# Designing an antibody against a DNA methyltransferase domain

A lysine on a target loop sits between two tyrosines and two aspartates of the starting antibody Fv. The target is a bacterial methylated-DNA-[protein]-cysteine S-methyltransferase DNA binding domain-containing protein.

Target sequence: MELTVEKKLKIDEIVVSIKWGEITQFGDIAEMVWGKRYCGSVVGKYLFSQRGREDYPWWRVVNRDNHPVASIEALSRLENEGHKMRNGRIVKEK

Starting antibody: VH: EVQLQESGPSLVKPSQTLSLTCSVTGDSVNFLYRSWIRKFPGNKLEYMGYIQFKDRTNYHPSLKSRISITRDTSKNQYYLQLNSVTTEDTATYYCARGNLDYWGQGTSVTVSS VL: DIVLTQSPATLSVTPGDSVSLSCRASQSVRKVLHWYQQKSHESPRLLIKYASTLLSGIPSRFSGSGSGTDFTLSINSVETEDFGMYFCQQDFGRPDTFGGGTKLEIK

Co-folded model of the target and the binder:
Amino acid sequence: MELTVEKKLKIDEIVVSIKWGEITQFGDIAEMVWGKRYCGSVVGKYLFSQRGREDYPWWRVVNRDNHPVASIEALSRLENEGHKMRNGRIVKEK
Amino acid sequence: EVQLQESGPSLVKPSQTLSLTCSVTGDSVNFLYRSWIRKFPGNKLEYMGYIQFKDRTNYHPSLKSRISITRDTSKNQYYLQLNSVTTEDTATYYCARGNLDYWGQGTSVTVSS
Amino acid sequence: DIVLTQSPATLSVTPGDSVSLSCRASQSVRKVLHWYQQKSHESPRLLIKYASTLLSGIPSRFSGSGSGTDFTLSINSVETEDFGMYFCQQDFGRPDTFGGGTKLEIK
């Protein structure tokens, strides 16, 4: 699946809209952008490349198992936003 | 171009249910958060709640017992339902998306006998 | 609820004046605070997100600063199209809340 400039702009619009303390899944973004979930790895690779981007909450996107982009920074940012982290993923108490 | 437009009754009687529609063009209602905000007489704004992907909702605690936000992707619309209204629900109601970067023009609703 | 207190309630100025509008939060919202403009008979328009990030298309005479509980919207050399209501909004805590607004009016 090709990641065009148009698709990047759509991903960016979704990601910058994710509210503080909330998360979205790679597959959900893929479904919003391509109509199908199976492009979630394309989203993940793109967001990994965006880790230095200012005012861009790349860390708020996780896989179906609540693992963010593989980065120590993502874990720290998610904890700062009130998420509990265990074994590199968000855990929900209840 | 993204456009949001509210529609619904301008007058509702106390104890009835207020039902509003936000019609969306230029993107999908599954795209970004979809919010309802209202402005009371006297310029007070209240964030009522939102619906996001997979129909996950978040509502203002004072409204939680009587508010419902839903959507219909086939019509590209999302809806506000507010039960058991009183005159204190008289306001201009707005739909908005995402980080509130696009707003509808608003629809004035009066709750009166 | 996190209460946002805007001051002053009304600010009367002449075009060309520079102004600062205050928003104070009842508890820290870090930088998760946004500013909106609403002119008569219009819907609100987002000006600044995350305290200081100016949205595309908004004139550079607008700026924002602050963190924690104290925030400022500044307008350098007010123009006639700037008169109207200004609201701050926090998106840090639930529920999301708005300030009571500041009316910027012509002297």
């Amino acid at each position: 699946m090709e990641l065009t400039v148009e698709k990047k702009l759509k991903i960016d619009e979704i990601v910058v809209s994710i509210k503080w303390g909330e998360i979205t899944q790679f597959g959900d973004i893929a479904e919003m952008v391509w109509g199908k979930r199976y492009c979630g790895s394309v989203v993940g690779k793109y967001l990994f490349s965006q880790r230095g981007r200012e005012d861009y909450p790349w860390w708020r996107v996780v896989n179906r198992d609540n693992h963010p982009v593989a980065s120590i920074e993502a874990l720290s940012r998610l904890e700062n936003e009130g998420h509990k982290m265990r074994n590199g993923r968000i855990v929900k108490e209840k | 171009e993204v456009q949001l437009q509210e529609s619904g009754p301008s007058l509702v009687k106390p104890s009835q249910t207020l039902s509003l529609t936000c019609s969306v063009t230029g993107d999908s209602v599954n795209f970004l958060y979809r919010s309802w905000i209202r402005k009371f007489p006297g310029n007070k704004l209240e964030y009522m709640g939102y619906i996001q992907f997979k129909d996950r909702t978040n509502y203002h605690p004072s409204l939680k017992s009587r508010i419902s936000i839903t959507r219909d992707t086939s019509k590209n619309q999302y809806y506000l339902q507010l039960n058991s209204v009183t005159t204190e629900d008289t306001a201009t109601y707005y739909c908005a998306r995402g980080n509130l970067d696009y707003w509808g023009q608003g629809t004035s609703v009066t709750v009166s006998s | 609820d996190i209460v946002l207190t805007q001051s002053p309630a009304t600010l009367s100025v002449t075009p060309g004046d520079s102004v600062s509008l205050s928003c104070r939060a009842s508890q820290s919202v870090r930088k998760v605070l946004h500013w909106y403009q609403q002119k008569s008979h219009e819907s609100p328009r987002l000006l600044i997100k995350y305290a200081s990030t100016l949205l595309s298309g908004i004139p550079s005479r607008f700026s924002g600063s602050g963190s924690g509980t104290d925030f400022t919207l500044s307008i350098n050399s007010v123009e006639t199209e700037d008169f109207g209501m200004y609201f701050c909004q926090q998106d840090f805590g639930r529920p999301d809340t708005f300030g009571g607004g500041t009316k910027l009016e012509i002297k």

All structures and binding changes here are computed, and none has been checked by experiment. Numbering is sequential along each chain rather than by antibody convention. Each design modifies the parent sequence, meaning the best so far.

## Contacts around the central target loop

Q: What does light-chain F92Y do in CDR-L3?

A: It is predicted to be tolerated. Either ring rests against target W20, and the added hydroxyl finds no partner. The parent sequence stays, as it does whenever a design brings no gain.

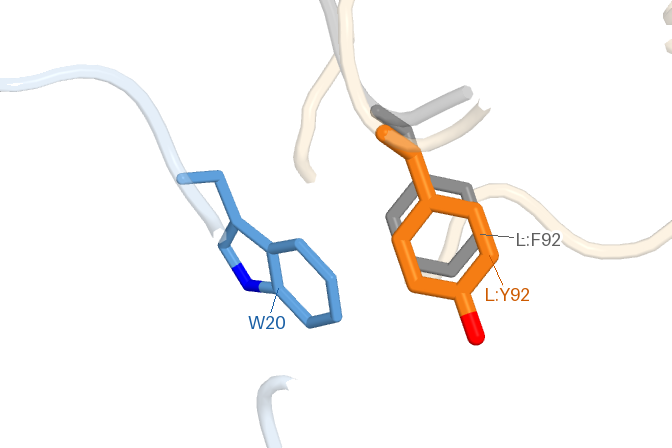
Light-chain F92Y beside target W20, with the old side chain gray, the new one orange and target residues blue. These views use one predicted model apiece and draw its polar contacts as dashes; the text goes by what most predictions agree on, which may be fewer bonds.

Q: How do heavy-chain Y33K and K54Y fare together?

A: Predicted binding is far weaker. In the parent sequence, Y33 of CDR-H1 lies against target I18 and K19 and hydrogen-bonds to E22 and the K19 backbone, while K54 of CDR-H2 sits near target R37. Losing the tyrosine is a plausible cause, but the new complex cannot be modelled reliably, and neither substitution is isolated.

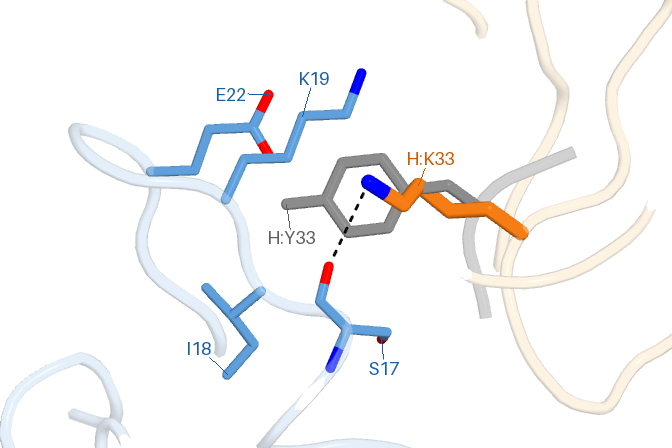
Heavy-chain Y33K with target S17, I18, K19 and E22.

Q: What follows from light-chain F92L?

A: Predicted affinity holds steady. Leucine meets target W20 as phenylalanine does, suggesting that this contact needs no aromatic ring.

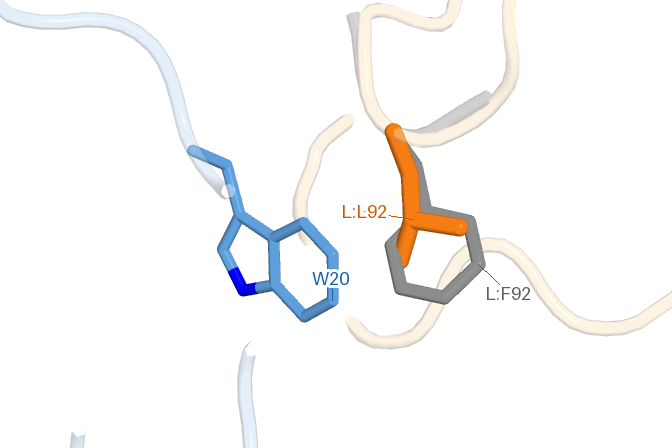
Light-chain F92L beside target W20.

## The target helices and the interface rim

Q: What happens with heavy-chain K54N?

A: The predicted effect is neutral. Asparagine removes a positive charge near target R37 and hydrogen-bonds to target D28. Both changes look helpful, so the contacts do not explain the lack of gain.

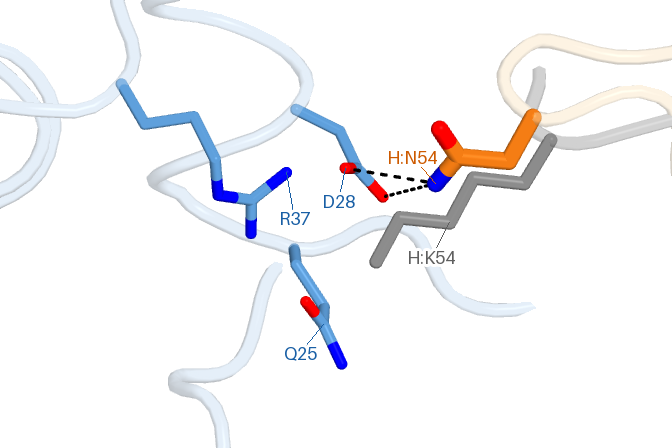
Heavy-chain K54N with target Q25, D28 and R37.

Q: Does heavy-chain L32M in CDR-H1 alter binding?

A: Predicted binding is about the same. Methionine keeps the contact with target E13 and trades I14 for S17, while heavy-chain D101 no longer sits near the like-charged E13. A flexible hydrophobic side chain seems an adequate replacement.

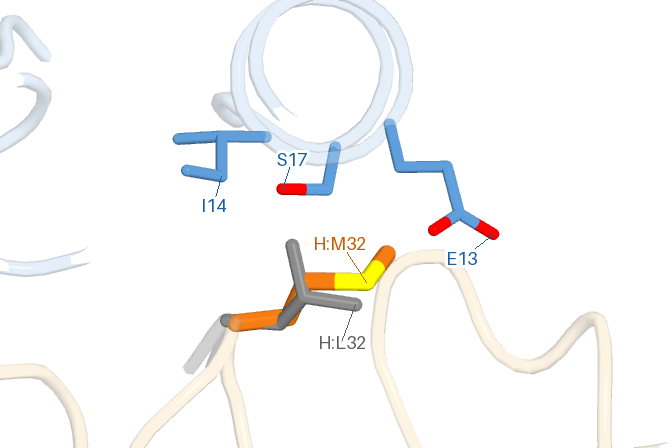
Heavy-chain L32M with target E13, I14 and S17.

Q: What about light-chain T53S in CDR-L2?

A: This is predicted to be tolerated. Serine preserves the hydrogen bond to target D55, so threonine's methyl group appears dispensable.

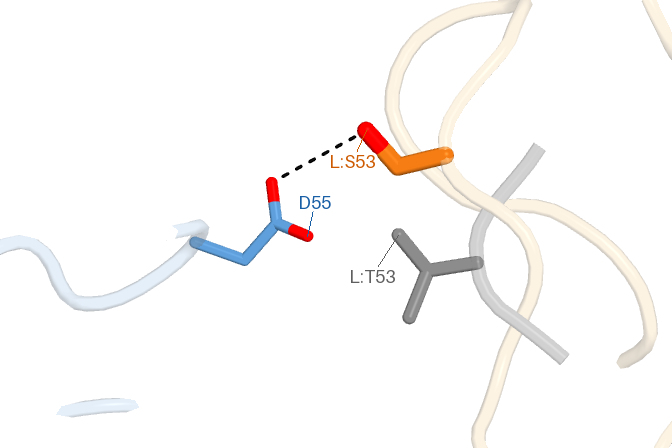
Light-chain T53S beside target D55.

Q: How does heavy-chain F53R in CDR-H2 fare?

A: Predicted affinity falls. Phenylalanine lies across target D28, E31 and M32. Arginine keeps M32 and forms a salt bridge with E31 but loses D28. Although acidic, this patch seems better served by a flat ring, perhaps because pairing charges means stripping water from them.

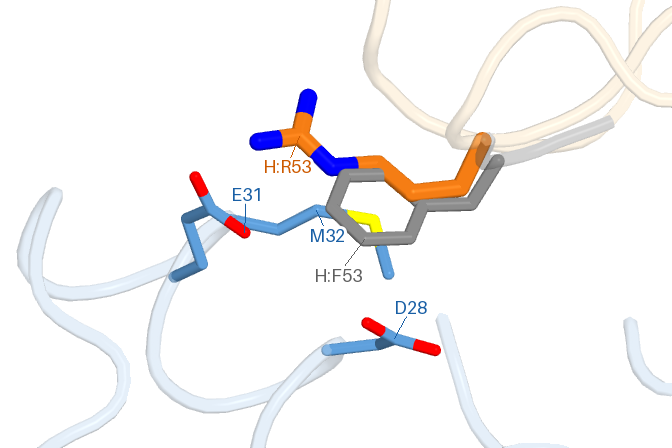
Heavy-chain F53R with target D28, E31 and M32.

Q: What comes of pairing heavy-chain F31Q in CDR-H1 with light-chain R94G in CDR-L3?

A: The pair is predicted to diminish binding. Phenylalanine covers target K10, E13 and I14, whereas glutamine only grazes E13, I14 and M32. Glycine gives up the salt bridge to target E22, and heavy-chain L32 loses contact with target E13. Lost packing, lost charge pairing or both could be responsible.

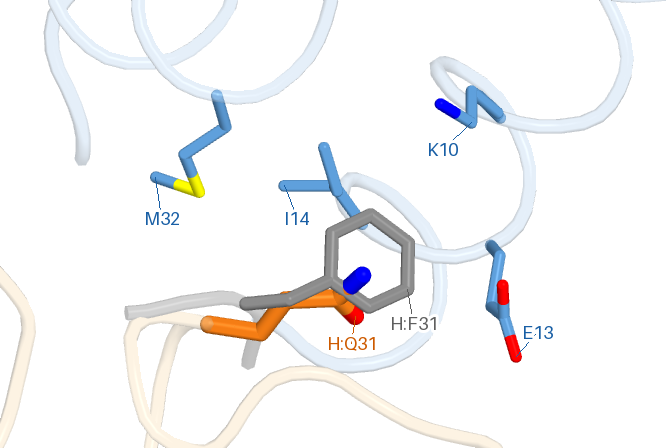
Heavy-chain F31Q with target K10, E13, I14 and M32.

Q: And heavy-chain F31Y?

A: Predicted affinity is essentially unchanged. The ring still covers target K10, E13 and I14, and it adds hydrogen bonds to E13 and the K10 backbone. These may merely replace bonds to water.

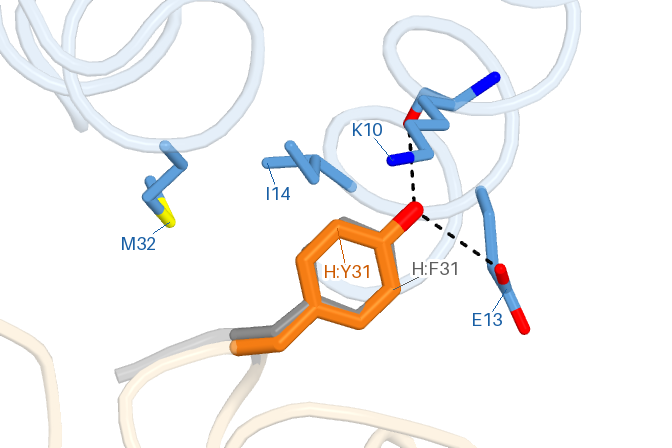
Heavy-chain F31Y with target K10, E13, I14 and M32.

## The K19–E22 loop and its neighbouring helix

Q: What do heavy-chain Y50Q in CDR-H2 and light-chain R94Y do together?

A: The predicted effect is strongly negative. Heavy-chain Y50 presses against target K19 and hydrogen-bonds to E22, while glutamine hardly reaches K19. The new light-chain tyrosine finds no lasting contact to replace the E22 salt bridge. Heavy-chain Y33 also loses its packing against K19, though it gains a hydrogen bond to target T24. Stripping partners from both K19 and E22 probably explains the drop.

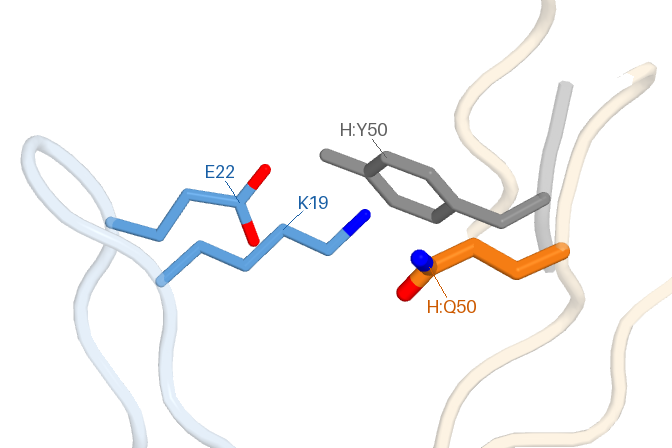
Heavy-chain Y50Q with target K19 and E22.

Q: How do heavy-chain F31L and L32E perform?

A: Together they are predicted to be damaging. Leucine touches target I14 and M32 but misses K10 and E13. Glutamate contacts target S17 yet puts negative charge near E13, as heavy-chain D27 now does too. Light-chain T53 also loses its bond to target D55. Repulsion and altered packing may both contribute.

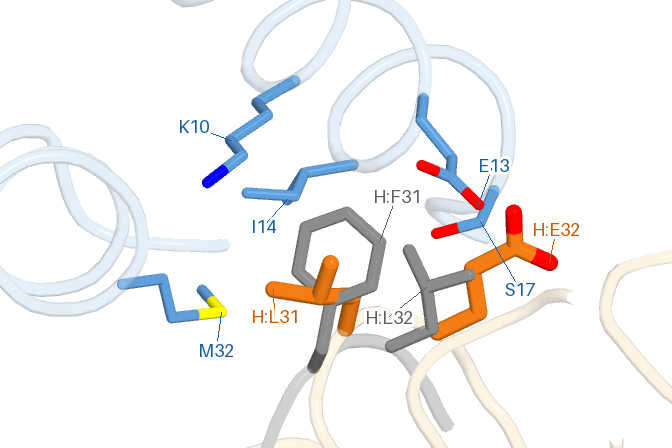
Heavy-chain F31L and L32E with target K10, E13, I14, S17 and M32.

Q: What does heavy-chain Y50V do?

A: Predicted binding is weaker. Valine makes no persistent target contact and is apparently too short to replace tyrosine against target K19 and E22. This single substitution shows that the tyrosine matters in its own right.

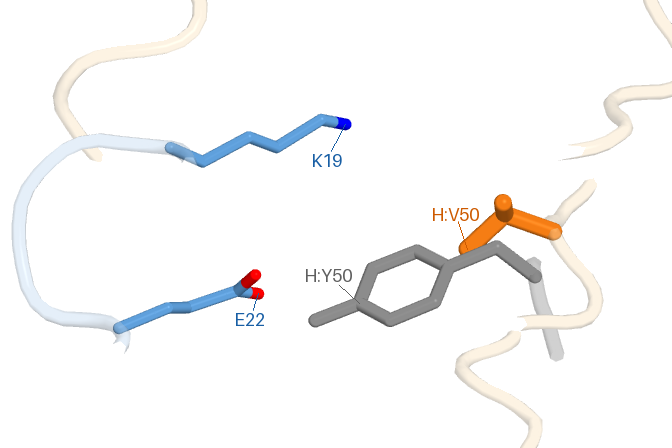
Heavy-chain Y50V with target K19 and E22.

Q: What results from heavy-chain L32T?

A: Predicted affinity falls. Threonine retains target I14 but loses E13, and heavy-chain F31 shifts from target K10, E13 and I14 to M32. Target K19 gains a hydrogen bond to the heavy-chain G98 backbone but now lies near positive light-chain R94. The smaller, more polar residue may unsettle the packing of CDR-H1.

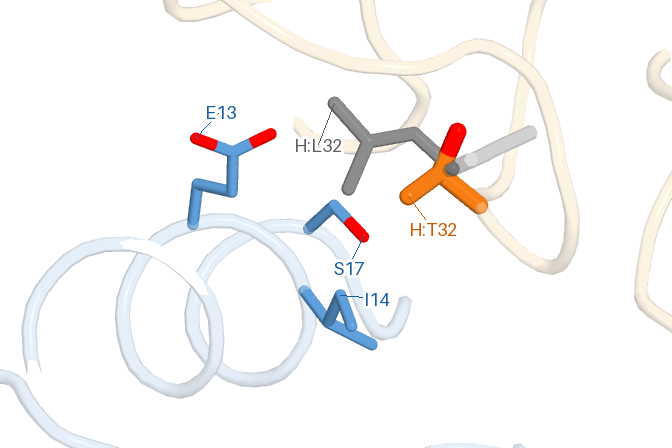
Heavy-chain L32T with target E13, I14 and S17.

## The light-chain edge and CDR-H2

Q: What happens when light-chain T53Q accompanies light-chain F92S?

A: Predicted binding is far stronger, and this design becomes the parent sequence. Glutamine keeps the hydrogen bond to target D55 and also nestles against it, while serine only brushes target W20. Heavy-chain D101 is no longer near target E13, though that change brings no gain with heavy-chain L32M. Glutamine's longer reach may help, but neither substitution can be credited alone.

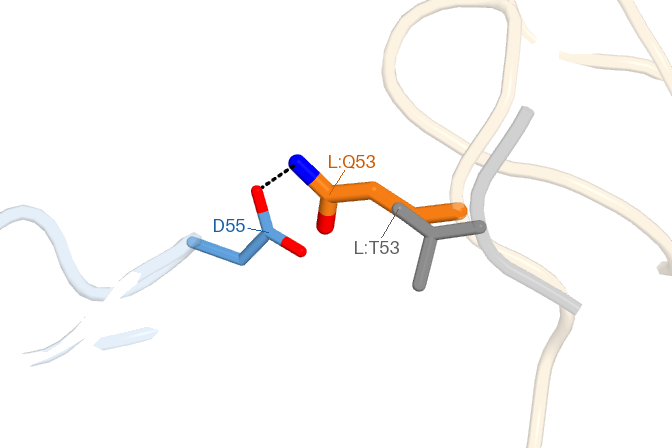
Light-chain T53Q beside target D55.

Q: How does heavy-chain K54P fare?

A: It is predicted to boost binding and joins the parent sequence. Proline removes the charge near target R37 and scarcely contacts D28. Heavy-chain Q52 gains a hydrogen bond to the target I23 backbone, heavy-chain L32 reaches target S17, and heavy-chain Y33 loses packing against target E22. Since asparagine also removes the charge without benefit, proline may act by shaping the loop.

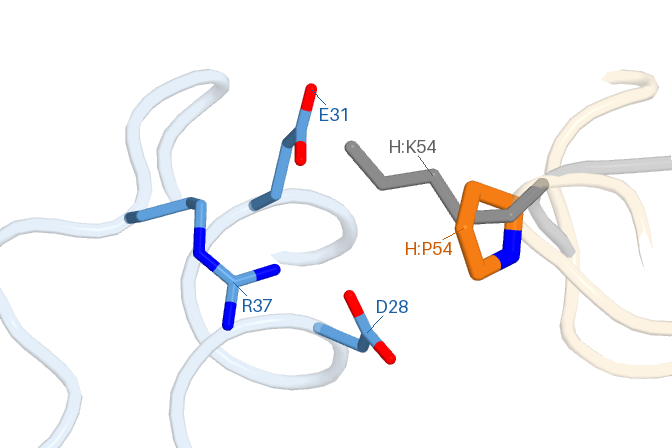
Heavy-chain K54P with target D28, E31 and R37.

Q: What about heavy-chain Y50W together with D101Y in CDR-H3?

A: Predicted affinity falls sharply, so neither is kept. Tryptophan lies against target K19 and E22 but lacks tyrosine's hydrogen bond to E22. Heavy-chain F31 and L32 lose target S17, and L32 exchanges target I18 for E13. The bulkier ring may displace the interface. Heavy-chain position 101 has no stable target contact before or after, but could act indirectly.

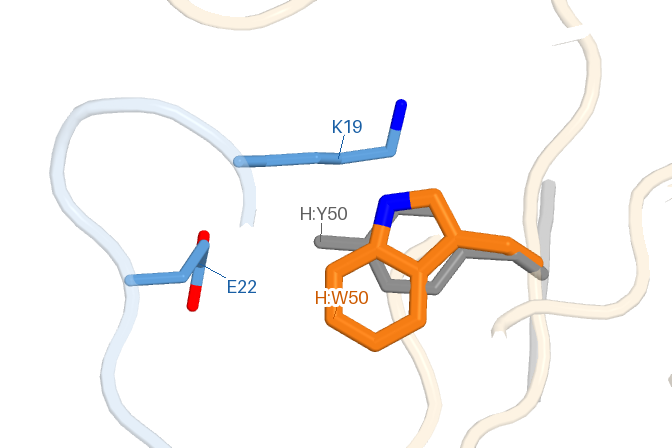
Heavy-chain Y50W with target K19 and E22.

## The whole interface

The best design carries light-chain T53Q and F92S and heavy-chain K54P. Its interface is modelled with confidence, and its predicted binding is far stronger than the starting antibody's.

Final sequence: VH: EVQLQESGPSLVKPSQTLSLTCSVTGDSVNFLYRSWIRKFPGNKLEYMGYIQFPDRTNYHPSLKSRISITRDTSKNQYYLQLNSVTTEDTATYYCARGNLDYWGQGTSVTVSS VL: DIVLTQSPATLSVTPGDSVSLSCRASQSVRKVLHWYQQKSHESPRLLIKYASQLLSGIPSRFSGSGSGTDFTLSINSVETEDFGMYFCQQDSGRPDTFGGGTKLEIK

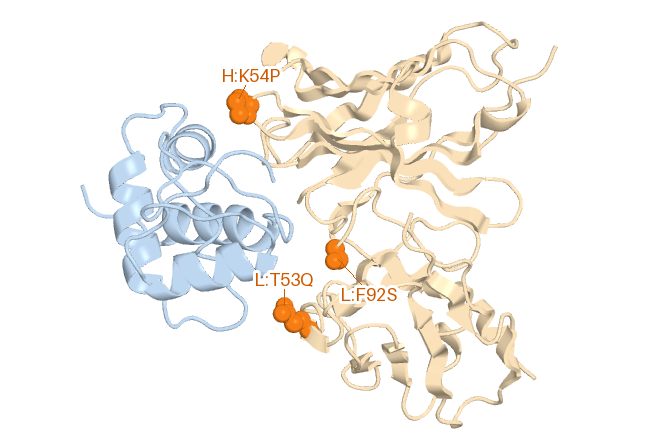
The final complex, with the target pale blue, the antibody pale orange and side chains that differ from the start as orange spheres.

The predictions favor surrounding target K19 and E22 with tyrosines and complementary charges. Heavy-chain Y33 and Y50 supply packing and hydrogen bonds, light-chain D91 and D96 pair with K19, and light-chain R94 pairs with E22.

Against the helices, they favor phenylalanine or tyrosine at heavy-chain 31, leucine or methionine at heavy-chain 32, and phenylalanine at heavy-chain 53, followed by proline. Glutamine at light-chain 53, facing target D55, is favored in combination with serine at light-chain 92, where no ring is needed.

They argue against replacing the central tyrosines, placing small polar or acidic residues at heavy-chain 32, or trading the ring at heavy-chain 53 for a salt bridge. An added hydrogen bond alone does not ensure stronger predicted binding.